# Substitutions in a minibinder against an Aeromonas phage tail terminator family protein

The starting design was a 64-residue minibinder whose two helices lay against strands of the target, a phage tail terminator family protein from Aeromonas. All structures and binding outcomes described here were computed, and none was measured experimentally.

Target sequence: MLEAAIIKIIKTSLNIDAYLGMVPEKAKRPALAMLTLNTTCRGSIERTETQRRDVIITFKVHANSTMEAKQIQAKLTRLFGDNFFDQDGIDYRYEMITTVVGANDTFAGTDYTASVDVHFNITETPLQ

Starting design: MTRAERKERLKERLERRYEAGFERLRRRLRRTPASDPARRQRIKRAIVRLAKAFDRVMDWLEAQ

Computed backbone of the complex, before any changes:
Amino acid sequence: MLEAAIIKIIKTSLNIDAYLGMVPEKAKRPALAMLTLNTTCRGSIERTETQRRDVIITFKVHANSTMEAKQIQAKLTRLFGDNFFDQDGIDYRYEMITTVVGANDTFAGTDYTASVDVHFNITETPLQ
Amino acid sequence: MTRAERKERLKERLERRYEAGFERLRRRLRRTPASDPARRQRIKRAIVRLAKAFDRVMDWLEAQ
Repeated sequence: MLEAAIIKIIKTSLNIDAYLGMVPEKAKRPALAMLTLNTTCRGSIERTETQRRDVIITFKVHANSTMEAKQIQAKLTRLFGDNFFDQDGIDYRYEMITTVVGANDTFAGTDYTASVDVHFNITETPLQ
Repeated sequence: MTRAERKERLKERLERRYEAGFERLRRRLRRTPASDPARRQRIKRAIVRLAKAFDRVMDWLEAQ
């Protein structure tokens, strides 16, 4: 699953836990909530089961302070700003070209939060 | 052949060229050892540049 691969990249690179949709109430902070917007597949897949997708994922930072939230936002921006990742999931290898397409401060209405929007250009190849 | 058909055929040719270039860079990255992270990062940046160049050309073509 794509999101699981991304969660692993974030854990390996930043040592931060990420969760689909929302951060559980009891989960240790800092943590990320992930919201995925999936864009339709494209490209050539002749003679292979390789699939290409474009998705935008919003990462919402939940931190113990405003300063921590902004520091993590900066780390996500550096991690995913114009970068490439190769990550194996259970059934697929994911190759990801990443670009930051937005970074927002949401502190006016939600203390200790900040967000980063990342575009993922993904190639999925079945593991043999 | 219609204008729309010529445009679609040109898109397909450009996609094939992009995929070939991306595959060459992916292979180079996989052959580059983890002990040389600077070279790996340079290849990663080349992949990103290729993808951005392809997106610009496809955007231009779609506008035609």

Binder Phe22 and Leu29 on helix 1, with Lys44 and Ile47 on helix 2, gathered around target Phe84. Binder Ile47 and Ala51 met target Ile97, and binder Val48 rested against target Asp82 and Asn83. Salt bridges joined binder Arg26 to target Glu95 and binder Lys52 to target Asp82. Each candidate was made from, and compared with, the working design, meaning the best binder found up to that point.

## Arg24 to Ala

Binder Arg24, on helix 1, had no lasting contact with the target. Replacing it with Ala left predicted affinity about the same, and the substitution was not kept. Ala24 was equally uninvolved in the interface.

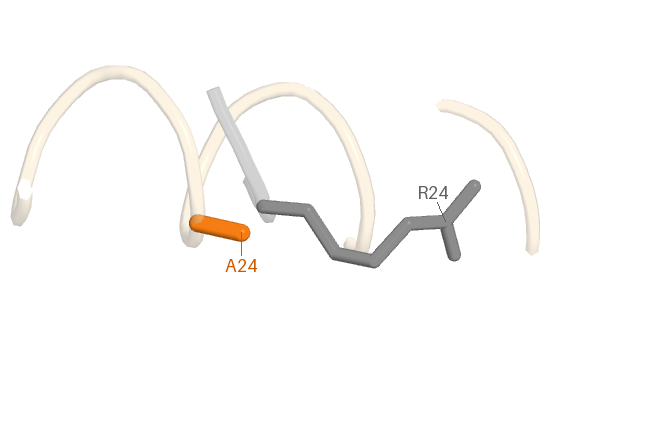
Binder Arg24 (gray) to Ala (orange), with no target residue near enough to appear in the blue used for the target in close-ups. These views use one predicted model apiece and draw its polar contacts as dashes; the text follows the consensus of the predictions, so the two can differ.

## Lys52 to Glu

Glu replaced binder Lys52, the helix 2 partner of target Asp82. The candidate was predicted to bind worse and was set aside. Glu52 lay close to the same aspartate, so an attraction had probably become a repulsion.

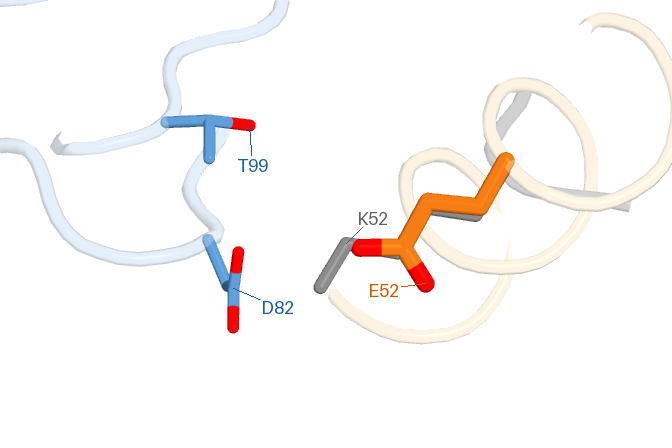
Binder Lys52 to Glu, with target Asp82 and Thr99.

## Arg26 to His

Binder Arg26, which lay against target Glu95 and paired with its charge, became His. Predicted affinity was essentially unchanged, and Arg stayed. His26 touched target Phe84 and Glu95 and hydrogen-bonded to target Asp86 and Glu95, while binder Phe22 also reached Glu95. These contacts may have offset the lost salt bridge.

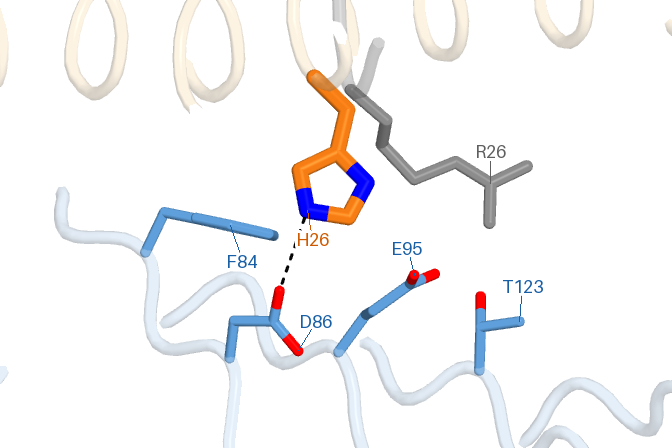
Binder Arg26 to His, with target Phe84, Asp86, Glu95 and Thr123.

## Arg26 to Asn and Ile47 to Tyr

This candidate put Asn in place of binder Arg26, the partner of target Glu95, and Tyr in place of binder Ile47, which touched target Phe84 and Ile97. It was far inferior by the score and was discarded. No reliable binding arrangement emerged. A lost salt bridge or crowding by the tyrosine ring could have been responsible, but the effects were not separated.

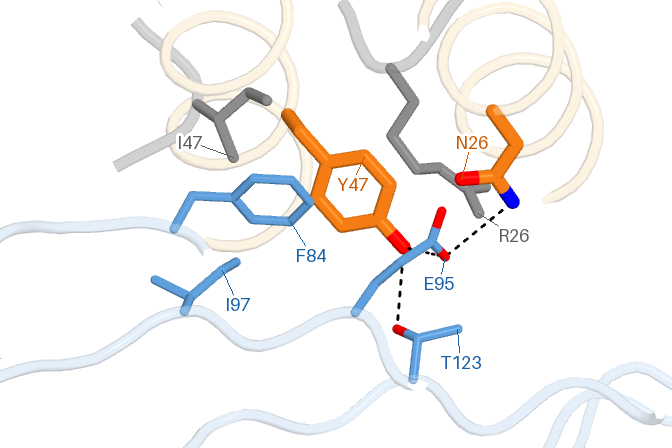
Binder Ile47 to Tyr and Arg26 to Asn, with target Phe84, Glu95, Ile97 and Thr123.

## Glu19 to His and Leu29 to Met

On helix 1, binder Glu19, which grazed target Arg52, became His, and binder Leu29, which rested on target Phe84, became Met. Predicted affinity decreased, so neither was retained. His19 lay against target Ile45, and Met29 still met Phe84. The cost may have come from removing an acid near the arginine or from methionine's greater flexibility.

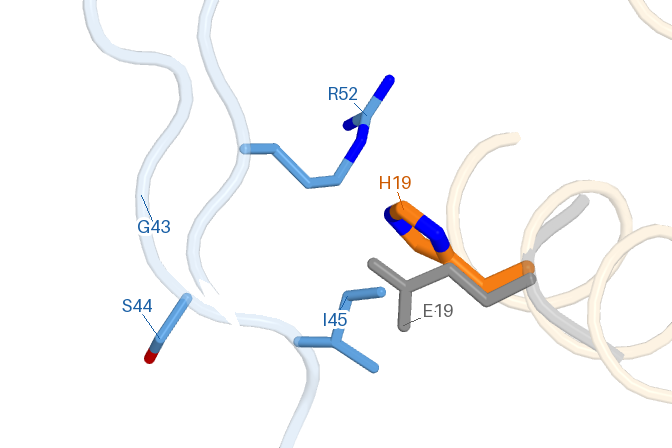
Binder Glu19 to His, with target Gly43, Ser44, Ile45 and Arg52.

## Phe22 to Gln

Binder Phe22, whose ring contacted target Phe84, was changed to Gln. The candidate was predicted to bind far better and became the working design.

Gln22 itself only brushed target Ile97, but other contacts shifted. Binder Arg26 now lay against target Phe84 instead of Glu95, kept its salt bridge and gained a hydrogen bond to target Thr123. Binder Lys52 also settled against target Asp82. Removing the bulky ring may have let neighboring side chains fit the target more closely.

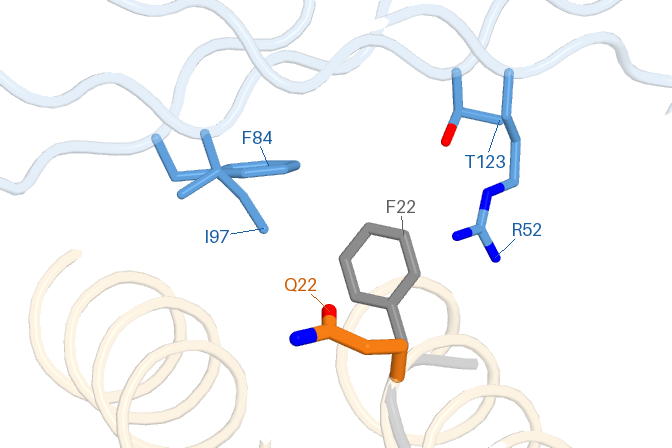
Binder Phe22 to Gln, with target Arg52, Phe84, Ile97 and Thr123.

## Glu19 to Lys and Val48 to Asp

Lys replaced binder Glu19, by now salt-bridged to target Arg52, and Asp replaced binder Val48, which sat against target Asp82 and Asn83. Predicted affinity decreased sharply, and both were dropped. The binder could not be placed with confidence. Each substitution would have brought like charges together, so either or both may have disrupted the interface.

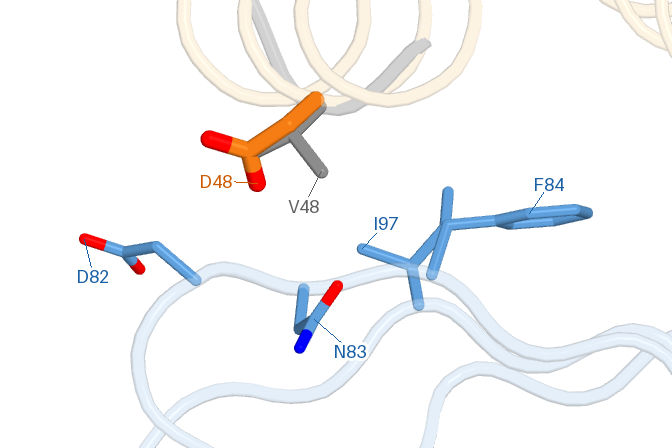
Binder Val48 to Asp, overlaid on the earlier design's pose, with target Asp82, Asn83, Phe84 and Ile97.

## Arg26 to Ala and Arg30 to Gly

Binder Arg26, which engaged target Phe84, Glu95 and Thr123, became Ala. Binder Arg30, a turn along helix 1, became Gly; it had bridged to Glu95 while lying against the like-charged target Arg93. The candidate was predicted to bind far worse and was not pursued. Its position on the target was uncertain. Losing both partners of Glu95 was a plausible cause, and glycine may also have weakened the helix.

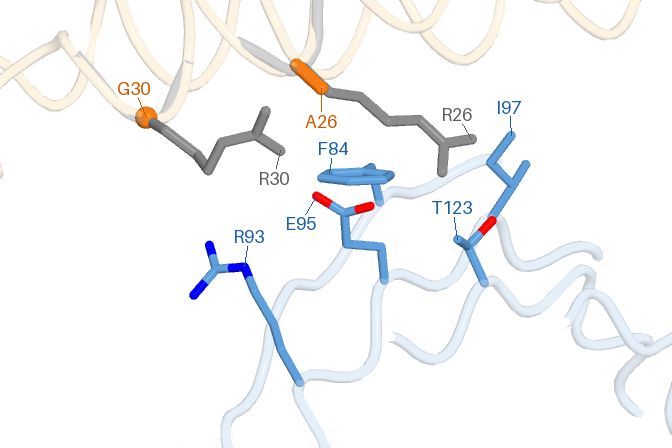
Binder Arg26 to Ala and Arg30 to Gly, overlaid on the earlier design's pose, with target Phe84, Arg93, Glu95, Ile97 and Thr123.

## Ala51 to Tyr

Binder Ala51 on helix 2, only lightly touching target Ile97 in the working design, was replaced by Tyr. Predicted affinity increased, and the substitution was carried forward. Tyr51 lay against target Ile97 and Asn121, although binder Lys52 lost its close packing with target Asp82. The ring probably covered strand surface that a methyl group could not reach.

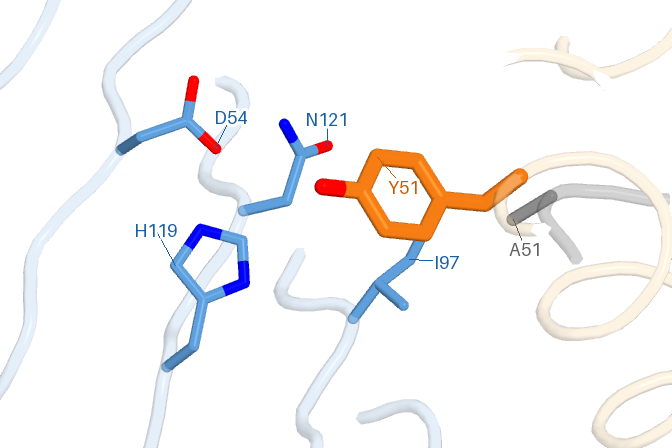
Binder Ala51 to Tyr, with target Asp54, Ile97, His119 and Asn121.

## Gln22 to Asp

Asp was substituted for binder Gln22, which had only a glancing contact with target Ile97. The result was inferior by the score, so Gln remained.

Asp22 formed a salt bridge with target Arg52, binder Tyr18 hydrogen-bonded to that arginine, and binder Arg40 paired with target Asp86. However, binder Glu19 lost its own bridge to Arg52, and binder Arg26 left target Phe84. The new polar contacts apparently did not repay those displaced.

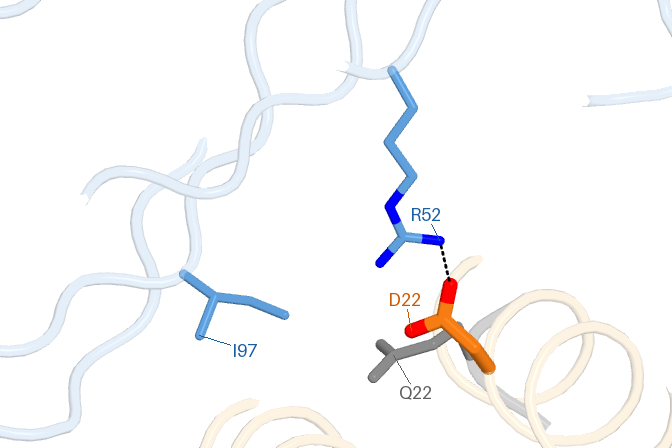
Binder Gln22 to Asp, with target Arg52 and Ile97.

## Leu29 to Pro and Ile47 to Val

Binder Leu29 and Ile47, both touching target Phe84 and the latter also target Ile97, became Pro and Val, respectively. A large decrease in predicted affinity followed, and the working design stood. Val47 kept both partners, whereas Pro29 had no persistent contact. Binder Arg30 also moved away from target Arg93. Proline, which tends to distort helices, was the likelier cause, though it was not tested alone.

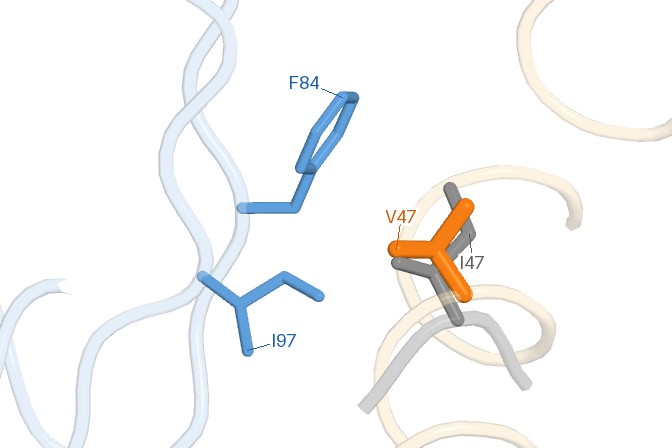
Binder Ile47 to Val, with target Phe84 and Ile97.

## Glu19 to Asp and Arg30 to Tyr

Binder Glu19, paired with target Arg52, was shortened to Asp, and binder Arg30, near the positive charge of target Arg93, became Tyr. This candidate was superior by the score and became the working design.

Asp19 preserved the salt bridge. Tyr30 rested against target Phe84 and Asp86 and hydrogen-bonded to target Arg93 and Glu95. Binder Lys44 gained a hydrogen bond to the backbone of target Phe84, while binder Arg26 lost its bond to target Thr123. Exchanging a repulsion for ring packing and hydrogen bonds offered a likely explanation, but the gain could be assigned only to the pair.

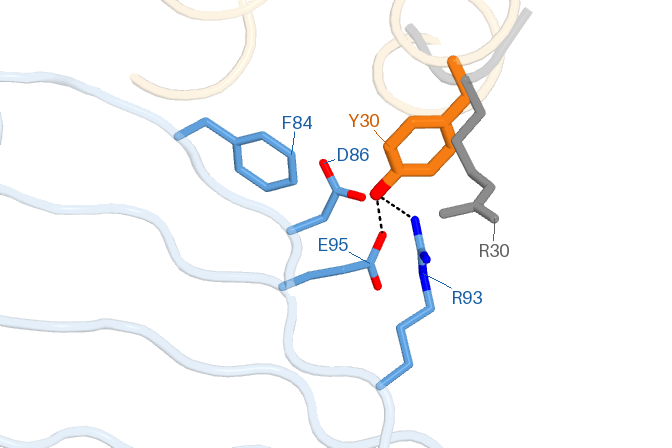
Binder Arg30 to Tyr, with target Phe84, Asp86, Arg93 and Glu95.

## Glu15 to Ala

Binder Glu15 on helix 1, which lacked a stable target partner, became Ala. The candidate was predicted to bind about as well and was not adopted. Ala15 also found no partner, suggesting that this side chain contributed little.

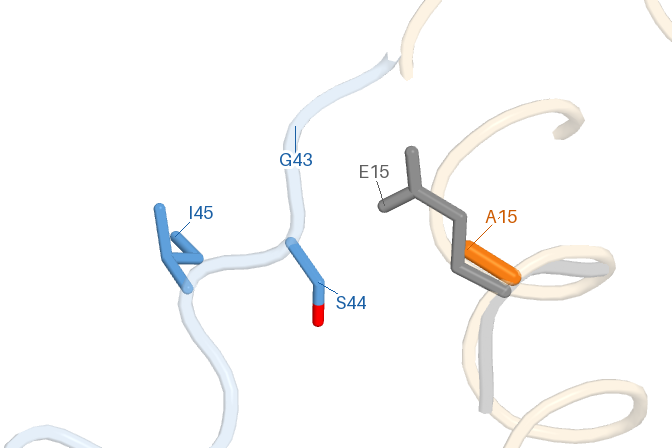
Binder Glu15 to Ala, with target Gly43, Ser44 and Ile45.

## Ile47 to Met

Met replaced binder Ile47, which spanned target Phe84 and Ile97. Predicted affinity decreased, and Ile was retained. Met47 touched only Phe84. Binder Arg26 and Tyr30 no longer lay against that ring, and binder Lys44 lost its hydrogen bond to the target backbone. The compact, branched isoleucine probably organized this cluster better than a flexible chain could.

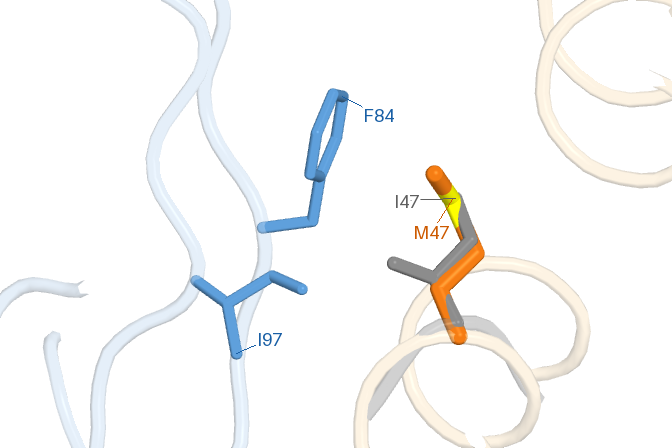
Binder Ile47 to Met, with target Phe84 and Ile97.

## Glu23 to Ala and Pro37 to Val

Binder Glu23 on helix 1 became Ala, and binder Pro37 on helix 2 became Val; neither had consistently touched the target. The candidate was comparable by the score and was not kept. Both new residues likewise stayed out of steady contact.

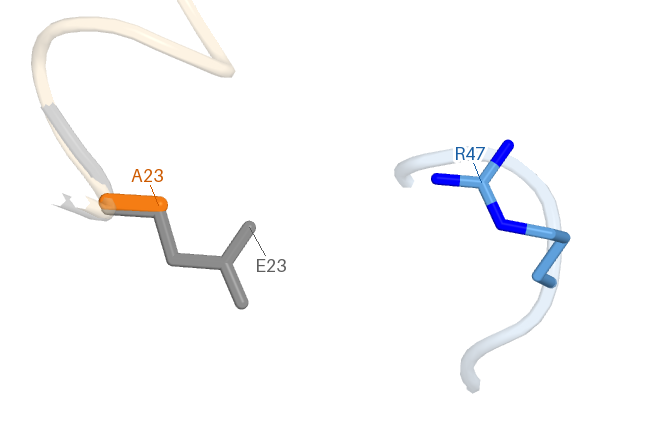
Binder Glu23 to Ala, with target Arg47.

## Arg16 to Asn

Asn was introduced on helix 1 at binder Arg16, which had no regular target contact. Predicted affinity held roughly level, so Arg remained. Asn16 did not engage the target either.

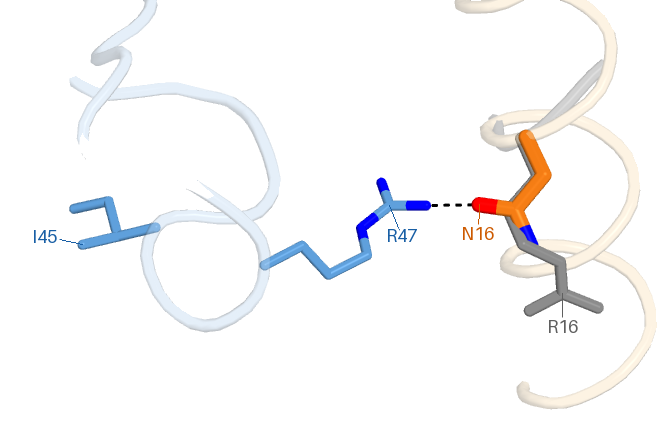
Binder Arg16 to Asn, with target Ile45 and Arg47.

## Asp59 to Trp

Binder Asp59, a helix 2 residue without sustained target contact, was exchanged for Trp. There was no clear change in predicted affinity, and the substitution was left out. Trp59 gained no lasting contact, suggesting that added bulk offered little without a surface to rest on.

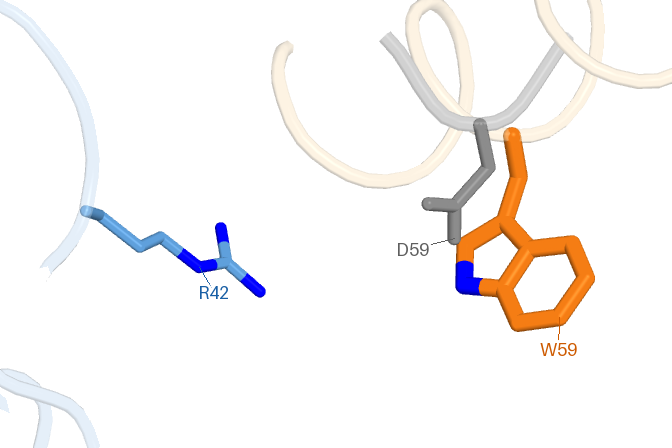
Binder Asp59 to Trp, with target Arg42.

## The resulting design and the target's preferences

The best design overall combined Glu19 to Asp, Phe22 to Gln, Arg30 to Tyr and Ala51 to Tyr. It was predicted to bind far better than the starting design, and its interface was modelled with confidence.

Final design: MTRAERKERLKERLERRYDAGQERLRRRLYRTPASDPARRQRIKRAIVRLYKAFDRVMDWLEAQ

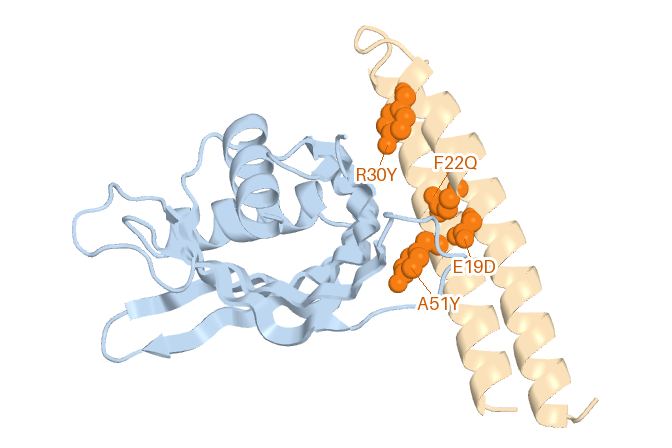
The whole final complex, with the target pale blue, the binder pale orange and side chains that differ from the start as orange spheres.

The predictions favored a close-fitting cluster around target Phe84 and Ile97, built from binder Leu29 and the branched Ile47 and supported by Arg26, Tyr30 and Lys44. Binder Val48 covered target Asp82 and Asn83, and a large aromatic at binder position 51 extended the interface across target Ile97, His119 and Asn121. At binder position 22, neutral, polar Gln was preferred to both Phe and Asp.

Around this cluster, the predictions favored complementary polar groups: an acid at binder position 19 for target Arg52, a base at 52 for target Asp82, and a partner for target Glu95 at 26, where His had matched Arg in the starting design. At binder position 30, the favored design had an uncharged ring able to hydrogen-bond to both target Arg93 and Glu95.

Substitutions outside the interface made little predicted difference. The predictions disfavored candidates that placed an acid near target Asp82, removed the acid facing target Arg52, stripped target Glu95 of its partners, put proline within helix 1 or replaced binder Ile47, although several of these changes were examined only in pairs.